The target is an ABM domain-containing protein, with the sequence: MVVLQIEHKVQNFDSWKKAFENDPIDRKKSGVRSYRIYRPGDDPNYVIIDLEFENLETAQNALSALRNLWTKVEGTVMFNPQIRILDLVETKVY

The starting minibinder has the sequence: SEEMTLEEFRDFYRIMMAFLLAILAASSGEGRREVLARIRRFRRKYRRAYRRWRRTGRIRFDFD

Predicted complex (target, then binder):
Amino acid sequence: MVVLQIEHKVQNFDSWKKAFENDPIDRKKSGVRSYRIYRPGDDPNYVIIDLEFENLETAQNALSALRNLWTKVEGTVMFNPQIRILDLVETKVY
Amino acid sequence: SEEMTLEEFRDFYRIMMAFLLAILAASSGEGRREVLARIRRFRRKYRRAYRRWRRTGRIRFDFD
């Protein structure tokens, strides 16, 4: 399992969340199997998004496509985006 | 559908159009026609919701 973690500032979380839900990028077609959205407890206008992919190849393809789109939207609707690919090493449930 | 303030509704439109236009710019052939159709559908939904607001003072956007 591989996670593409995206984080960036937003101007208004509620407006961003509605756009995210409308899914302009078509996440399922891009290979996203699930997602999680976090907000830092001390910053309500910052988002952290985990996109789950089956493998590294699909995650890398999605990363390339997102980087291309971001050059066109950064600074207007998305600010200082950071992205990294994470490999899940361990999960423990108590 | 969810209720929104007018400011949130306009900001939502701005975000959606920024991404849809970026996707259109990266598309070609059959994919471009599909993105254009998505833009037209989204704009129709948006205009319908805006007209509803002018009549009722309430904004709800249908995501289906």
């Amino acid at each position: 399992m591989v996670v593409l973690q995206i984080e960036h500032k937003v101007q208004n979380f509620d407006s961003w969340k509605k756009a995210f839900e409308n899914d302009p990028i078509d996440r399922k077609k891009s290979g996203v199997r699930s997602y999680r959205i976090y907000r830092p407890g001390d910053d309500p206008n910052y988002v952290i998004i985990d996109l789950e992919f089956e493998n590294l190849e699909t995650a890398q393809n999605a990363l390339s496509a997102l980087r291309n789109l971001w050059t066109k939207v950064e600074g207007t609707v998305m600010f200082n985006p950071q992205i990294r690919i994470l490999d899940l090493v361990e999960t423990k449930v108590y | 559908s969810e209720e929104m303030t007018l400011e949130e509704f306009r900001d939502f439109y701005r975000i959606m159009m920024a991404f849809l236009l970026a996707i259109l710019a990266a598309s070609s052939g059959e994919g471009r026609r599909e993105v254009l159709a998505r833009i037209r559908r989204f704009r129709r939904k948006y205009r319908r919701a805006y007209r509803r607001w002018r009549r009722t003072g309430r904004i709800r956007f249908d995501f289906d």

All structures and effects on binding described here are computational predictions, not measurements.

The first mutant, L20Y/A25S/A26L, raises predicted affinity over the starting design. All three replacements lie in the binder's first helix. Where Ala26 only grazes target Asn68, Leu26 rests against both Asn68 and Leu69. Tyr20 keeps the contact with target Pro24, while Ser25 eases away from target Lys72. The leucine's added nonpolar surface is a plausible cause, though its effect is not isolated. This mutant becomes the parent.

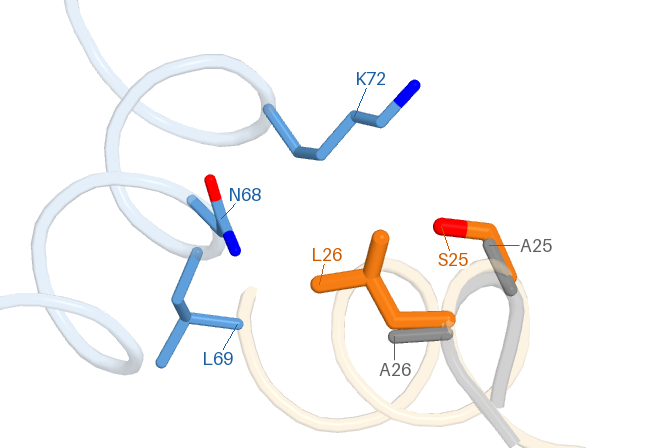
A26L and A25S beside target Asn68, Leu69 and Lys72, with old side chains gray, new ones orange and target residues blue. Here and below, any dashes link polar atoms that lie close in one sampled model; a bond that most other predictions lack is treated as absent in the text.

With E8T/R52E, predicted affinity rises. In the first helix, Glu8 makes a backbone hydrogen bond to target Ser15 but puts its negative charge near target Asp14. Neutral Thr8 packs against both, probably relieving a repulsion. Position 52, in the second helix, has no lasting target contact before or after. Both replacements pass into the parent.

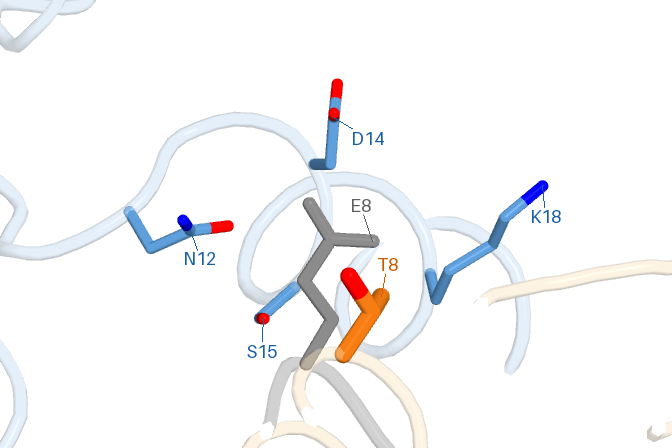
E8T beside target Asp14 and Ser15.

The calculation disfavors R14A/S25A/L26M. Shortening Arg14 in the first helix removes hydrogen bonds to target Gln11 and the backbone of target Thr76. Binder Asp11 also loses its hydrogen bond to target Ser15, and binder Ile23 leaves target Leu69. Ala25 and Met26 both meet target Lys72, apparently without making up the losses. The parent is kept.

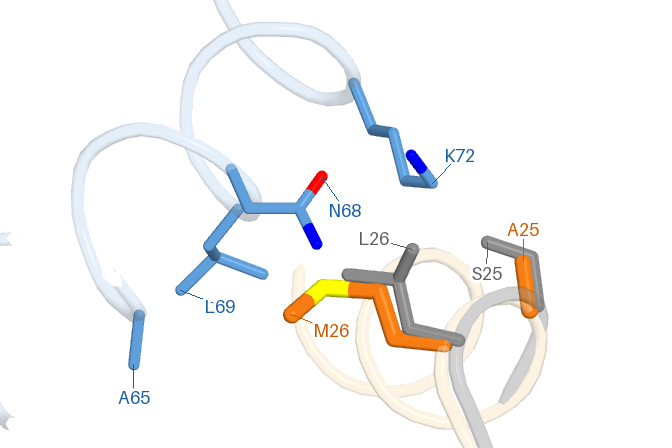
L26M and S25A near target Asn68, Leu69 and Lys72.

For F12N/R38A/F63L, predicted affinity falls sharply. The first helix's Phe12 covers target Lys18, Ala19 and Asn22; Asn12 keeps Lys18 and hydrogen-bonds to Asn22 but gives up Ala19. In the second helix, Ala38 cannot make the arginine's hydrogen bonds to the target backbone at Asp23 and Pro24. In the binder's tail, Phe63 lies against target Lys18 and Asn22, whereas Leu63 merely brushes Glu21 and Asn22. Any of these losses could contribute.

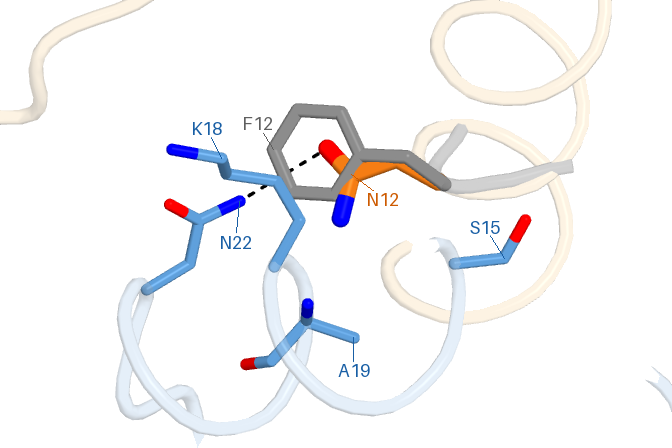
F12N beside target Lys18, Ala19 and Asn22.

L26K leaves predicted affinity about level. Lys26 trades the leucine's contact with target Leu69 for a hydrogen bond to Asn68 and packing against Lys72, while binder Ala22 picks up Leu69. A long side chain with a polar tip seems an even exchange here, and the parent retains Leu26.

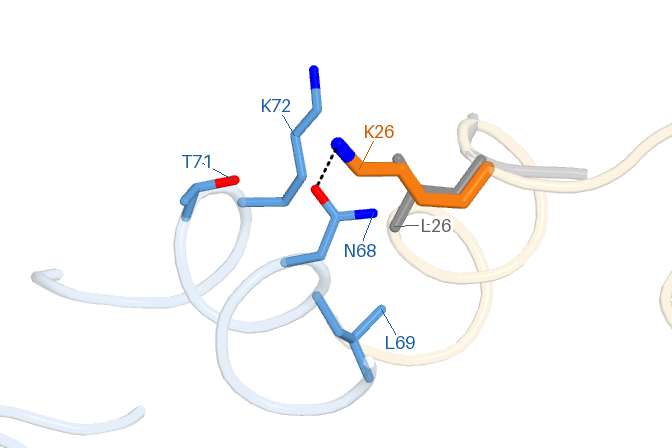
L26K among target Asn68, Leu69 and Lys72.

The mutant T8E/Y20W/D64N is strongly disfavored. Glu8 brings negative charge back beside target Asp14, and binder Phe63 loses target Asn22. Trp20 sits on target Pro24 as the tyrosine does, and the binder's terminal residue 64 has no stable contact in either form. Renewed repulsion fits the earlier result at position 8, but the tryptophan's bulk may also matter.

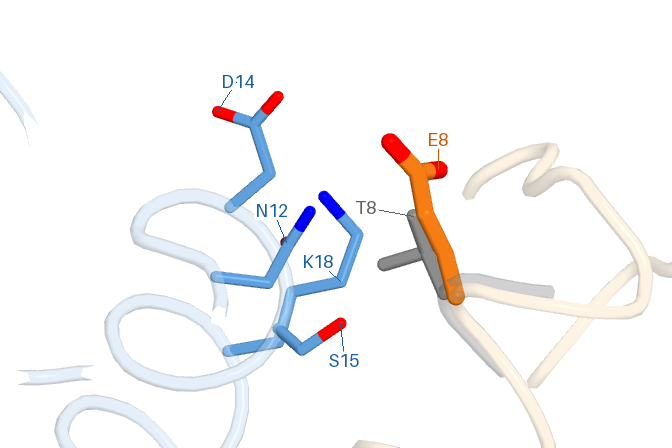
T8E beside target Asp14 and Ser15.

A22Y alone makes predicted affinity fall steeply. In the parent's first helix, Ala22 lies against target Lys72; with tyrosine there, the binder cannot be placed reliably on the target. The likely reason is that a space suited to a methyl group cannot hold an aromatic ring.

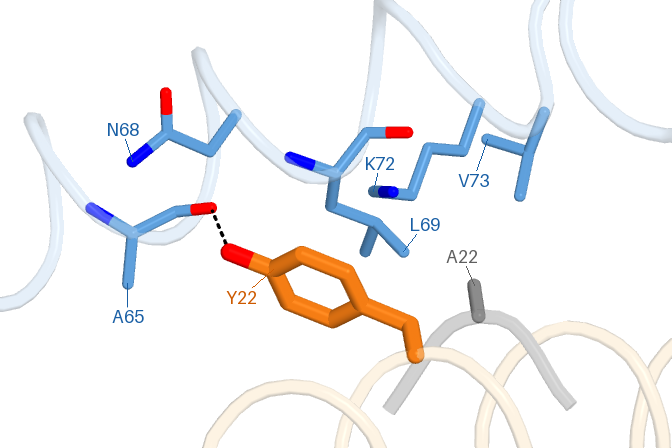
A22Y near target Asn68, Leu69, Lys72 and Val73.

The calculation heavily disfavors F12R. No dependable binding arrangement emerges, so the arginine's contacts are unknown. The ring it replaces spans target Lys18, Ala19 and Asn22, and a positive charge there would plausibly be costly to bury and be repelled by the lysine.

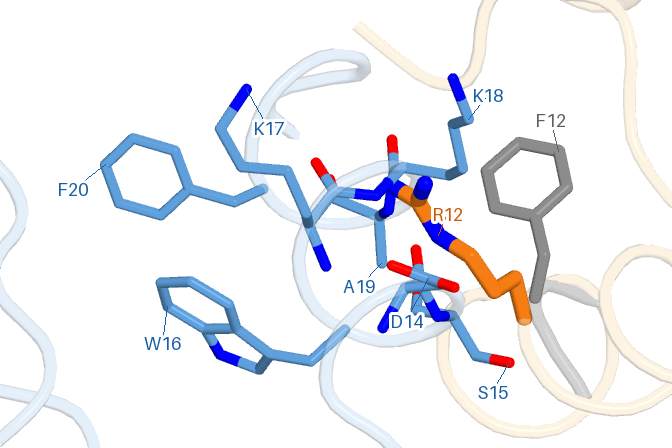
F12R, overlaid on the parent's pose, near target Ser15, Lys18 and Ala19.

Predicted affinity falls with F12D/M16T. Both new first-helix side chains hydrogen-bond to target Asn22, but neither reaches Ala19, and Thr16 lacks the methionine's contact with target Pro24. Binder Phe42 settles against target Asn22, while binder Arg14 loses its hydrogen bonds and Thr8 leaves target Ser15. Short polar groups seem a poor trade for the original packing. Asp12 does stay against target Lys18, whose opposite charge may soften the penalty.

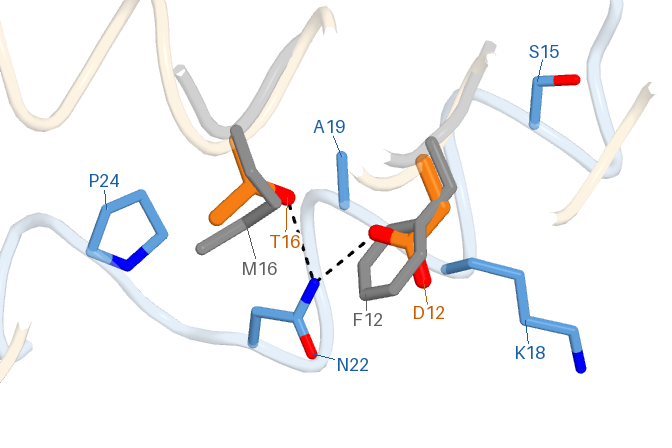
F12D and M16T beside target Lys18, Ala19, Asn22 and Pro24.

A18I is favored by the calculation. Ala18, in the first helix, touches only target Val77, whereas Ile18 reaches Val73 as well. Branched hydrocarbon suits these valines, and covering them appears to outweigh the loss of binder Arg14's hydrogen bond to the target's Thr76 backbone. Here the gain belongs to a single replacement, which joins the parent.

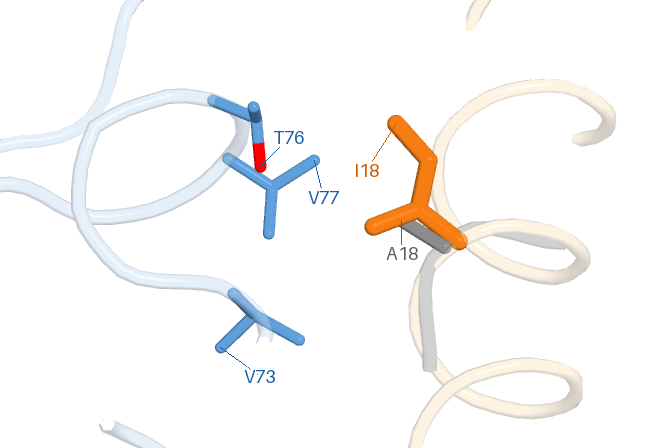
A18I beside target Val73, Thr76 and Val77.

R14A/K45E brings a large fall in predicted affinity. Alanine cannot supply Arg14's hydrogen bond to target Gln11, and the modelled complex is too uncertain to inspect. Lys45, in the second helix, has no persistent target contact, so reversing its charge might act through the binder's own fold or overall charge. The two effects cannot be separated.

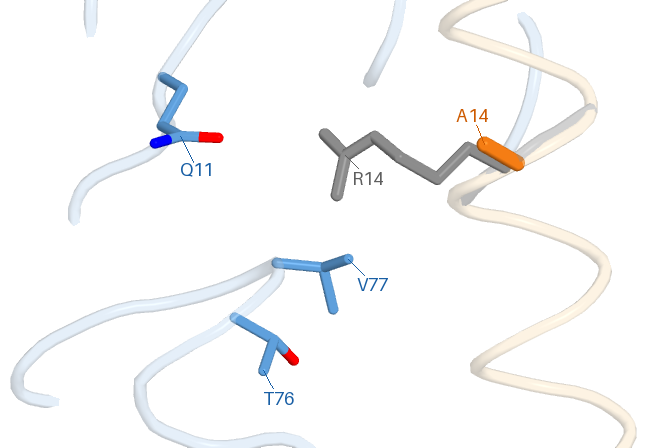
R14A, superimposed on the parent's pose, with target Gln11, Thr76 and Val77.

The calculation is essentially indifferent to M16Q. Gln16 lies against target Ala19, Asn22 and Pro24, just as Met16 does. The two side chains have similar length and flexibility, suggesting that fit matters more here than strict hydrophobicity. The parent keeps methionine.

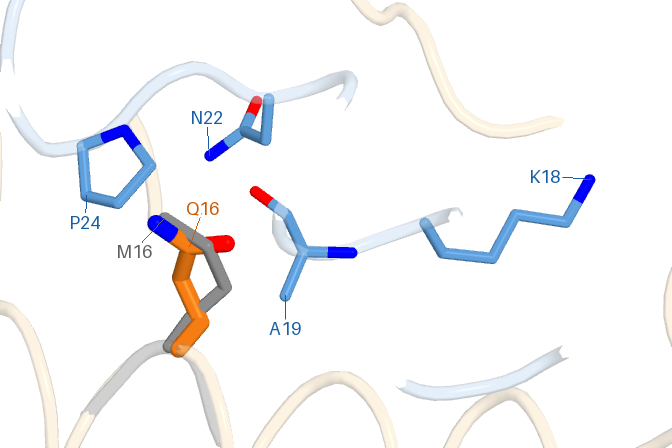
M16Q beside target Ala19, Asn22 and Pro24.

In M4Q/M16Y/L26E, predicted affinity falls far below the parent's. The mutant has no trustworthy placement, so only the old contacts are known: Met4, in the binder's opening loop, on target Lys18; Met16 on target Ala19, Asn22 and Pro24; and Leu26 on target Asn68, Leu69 and Lys72. A rigid tyrosine may crowd its site, while the other replacements make nonpolar contacts more polar.

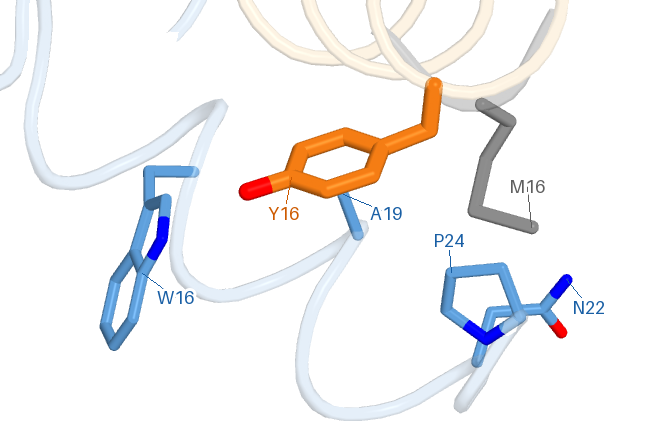
M16Y, overlaid on the parent's pose, near target Ala19, Asn22 and Pro24.

F42L is disfavored. Both phenylalanine and leucine at this second-helix position only skim target Asn22, so their direct contacts do not explain the result. Binder Phe63 loses its contact with target Glu21, hinting that the Phe42 ring may help position other binder residues.

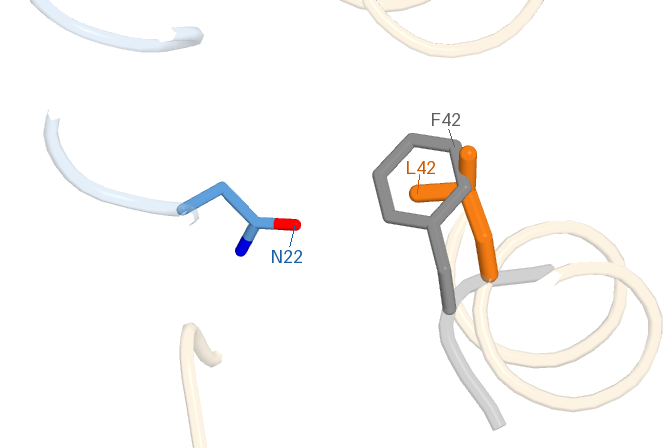
F42L near target Asn22.

With F12M, predicted affinity is about unchanged. Met12 keeps the contact with target Lys18 but not those with Ala19 and Asn22. An aromatic ring thus seems dispensable if a long, flexible, nonpolar side chain takes its place. Phe12 stays in the parent.

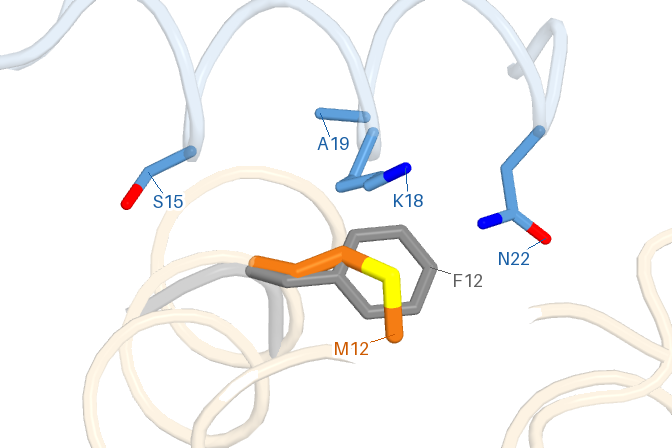
F12M beside target Lys18, Ala19 and Asn22.

The calculation strongly disfavors M16R/F19M/K45Q. In the first helix, Phe19 nestles among target Pro24, Leu69, Val73, Val77 and Met78, and Met19 misses the last two. Arg16 hydrogen-bonds to target Asn22 but abandons Ala19 and Pro24, while Gln45 stays off the interface. Binder Leu26 and Phe63 also lose target Lys72 and Glu21, respectively. Thinner coverage of the hydrophobic patch is a reasonable explanation.

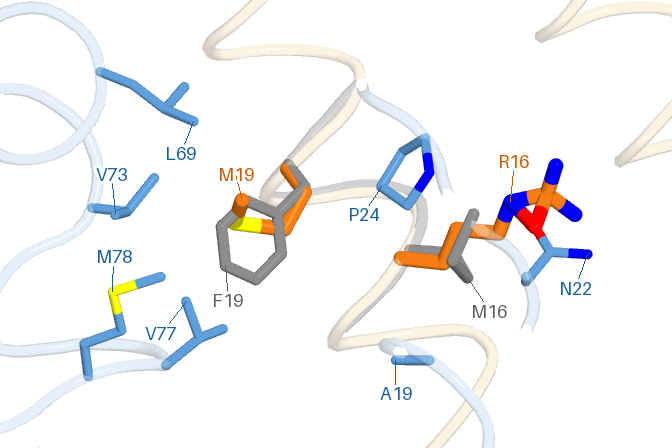
F19M and M16R with target Asn22, Pro24, Leu69, Val73, Val77 and Met78.

Predicted affinity falls greatly for F12I/F42N. Ile12 keeps target Lys18 and Ala19 but exchanges Asn22 for Ser15, and Asn42 makes no consistent target contact. Binder Phe63 gains a backbone hydrogen bond to target Asn22, yet binder Met4 and Thr8 lose their packing against the target. Branching near the backbone at position 12, or polarity at 42, may unsettle this end of the binder.

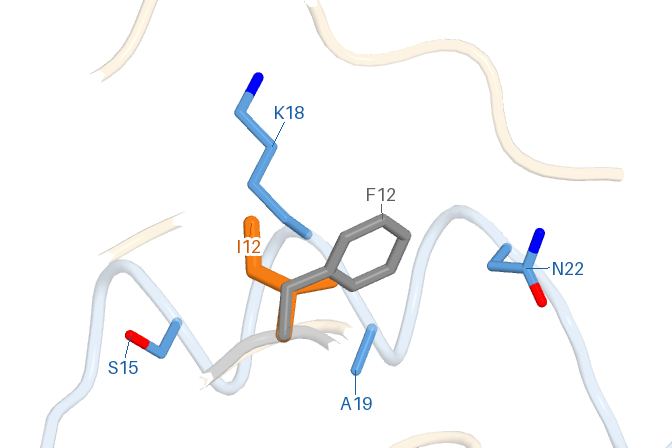
F12I beside target Ser15, Lys18, Ala19 and Asn22.

R14A/I23L/D62P lowers predicted affinity. Ala14 forfeits the hydrogen bond to target Gln11, and Leu23, in the first helix, keeps target Ile25 and Leu69 but not Pro24. Pro62, like the aspartate, has no regular target contact, but may reshape the tail: binder Phe61 gains target Lys18 and Glu21 as Phe63 leaves Lys18. Binder Asp11 also loses its packing against target Ser15, and binder Arg38 its bond to the target's Asp23 backbone.

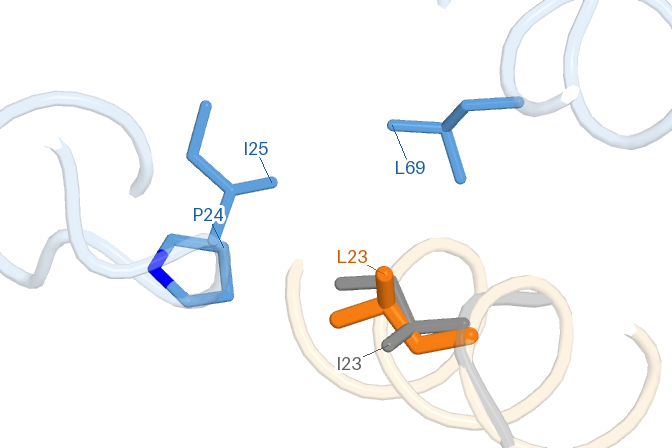
I23L among target Pro24, Ile25 and Leu69.

The mutant I15M/S25T/F42V is disfavored by a wide margin. Its position on the target is unresolved. In the parent, the first helix's Ile15 fits against target Ser15, Ala19 and Val77, whereas Ser25 and Phe42 make only glancing contacts. Disturbing Ile15 could be responsible, but F42L shows that position 42 can matter on its own.

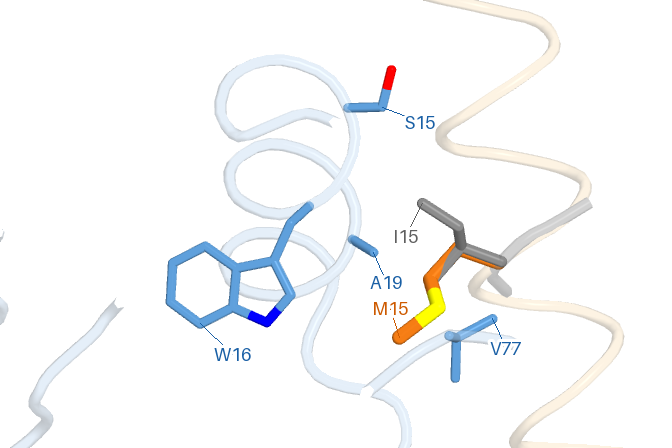
I15M, superimposed on the parent's pose, with target Ser15, Trp16, Ala19 and Val77.

The best design overall is E8T/A18I/L20Y/A25S/A26L/R52E, whose complex is confidently modelled and whose predicted affinity is far above that of the start. Its sequence is: SEEMTLETFRDFYRIMMIFYLAILSLSSGEGRREVLARIRRFRRKYRRAYREWRRTGRIRFDFD

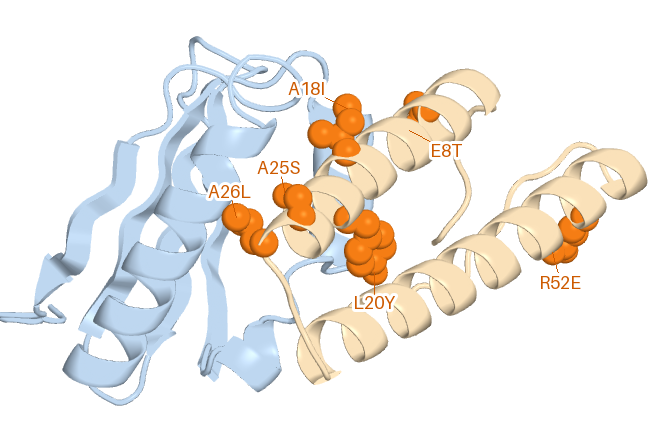
The whole final complex, with the target pale blue, the binder pale orange and side chains that differ from the start as orange spheres.

Against this target, the predictions favor a helix that presents a closely fitted nonpolar face. Binder Phe19 sits in the patch formed by target Pro24, Leu69, Val73, Val77 and Met78, flanked by binder Ile15, Ile18 and Ile23. Isoleucine at 18 is the one gain traced to a single replacement. Along target Lys18, Ala19 and Asn22, the calculation prefers phenylalanine or methionine at binder position 12 and a flexible methionine or glutamine at 16. It accepts leucine or lysine at 26, and favors designs with a small residue at 22 and neutral threonine at 8.

Around this face, the favored designs keep binder Arg14 for its hydrogen bond to target Gln11, Arg38 against the target backbone at Asp23 and Pro24, and phenylalanines at 42 and 63, although only position 42 is tested alone. The clearest things to avoid are arginine at 12, a bulky ring at 22 and loss of the ring at 42. With less certainty, since the evidence comes from combined replacements, the predictions also disfavor an acidic residue beside target Asp14, alanine in place of either interface arginine, and short polar side chains at binder positions 12 and 16.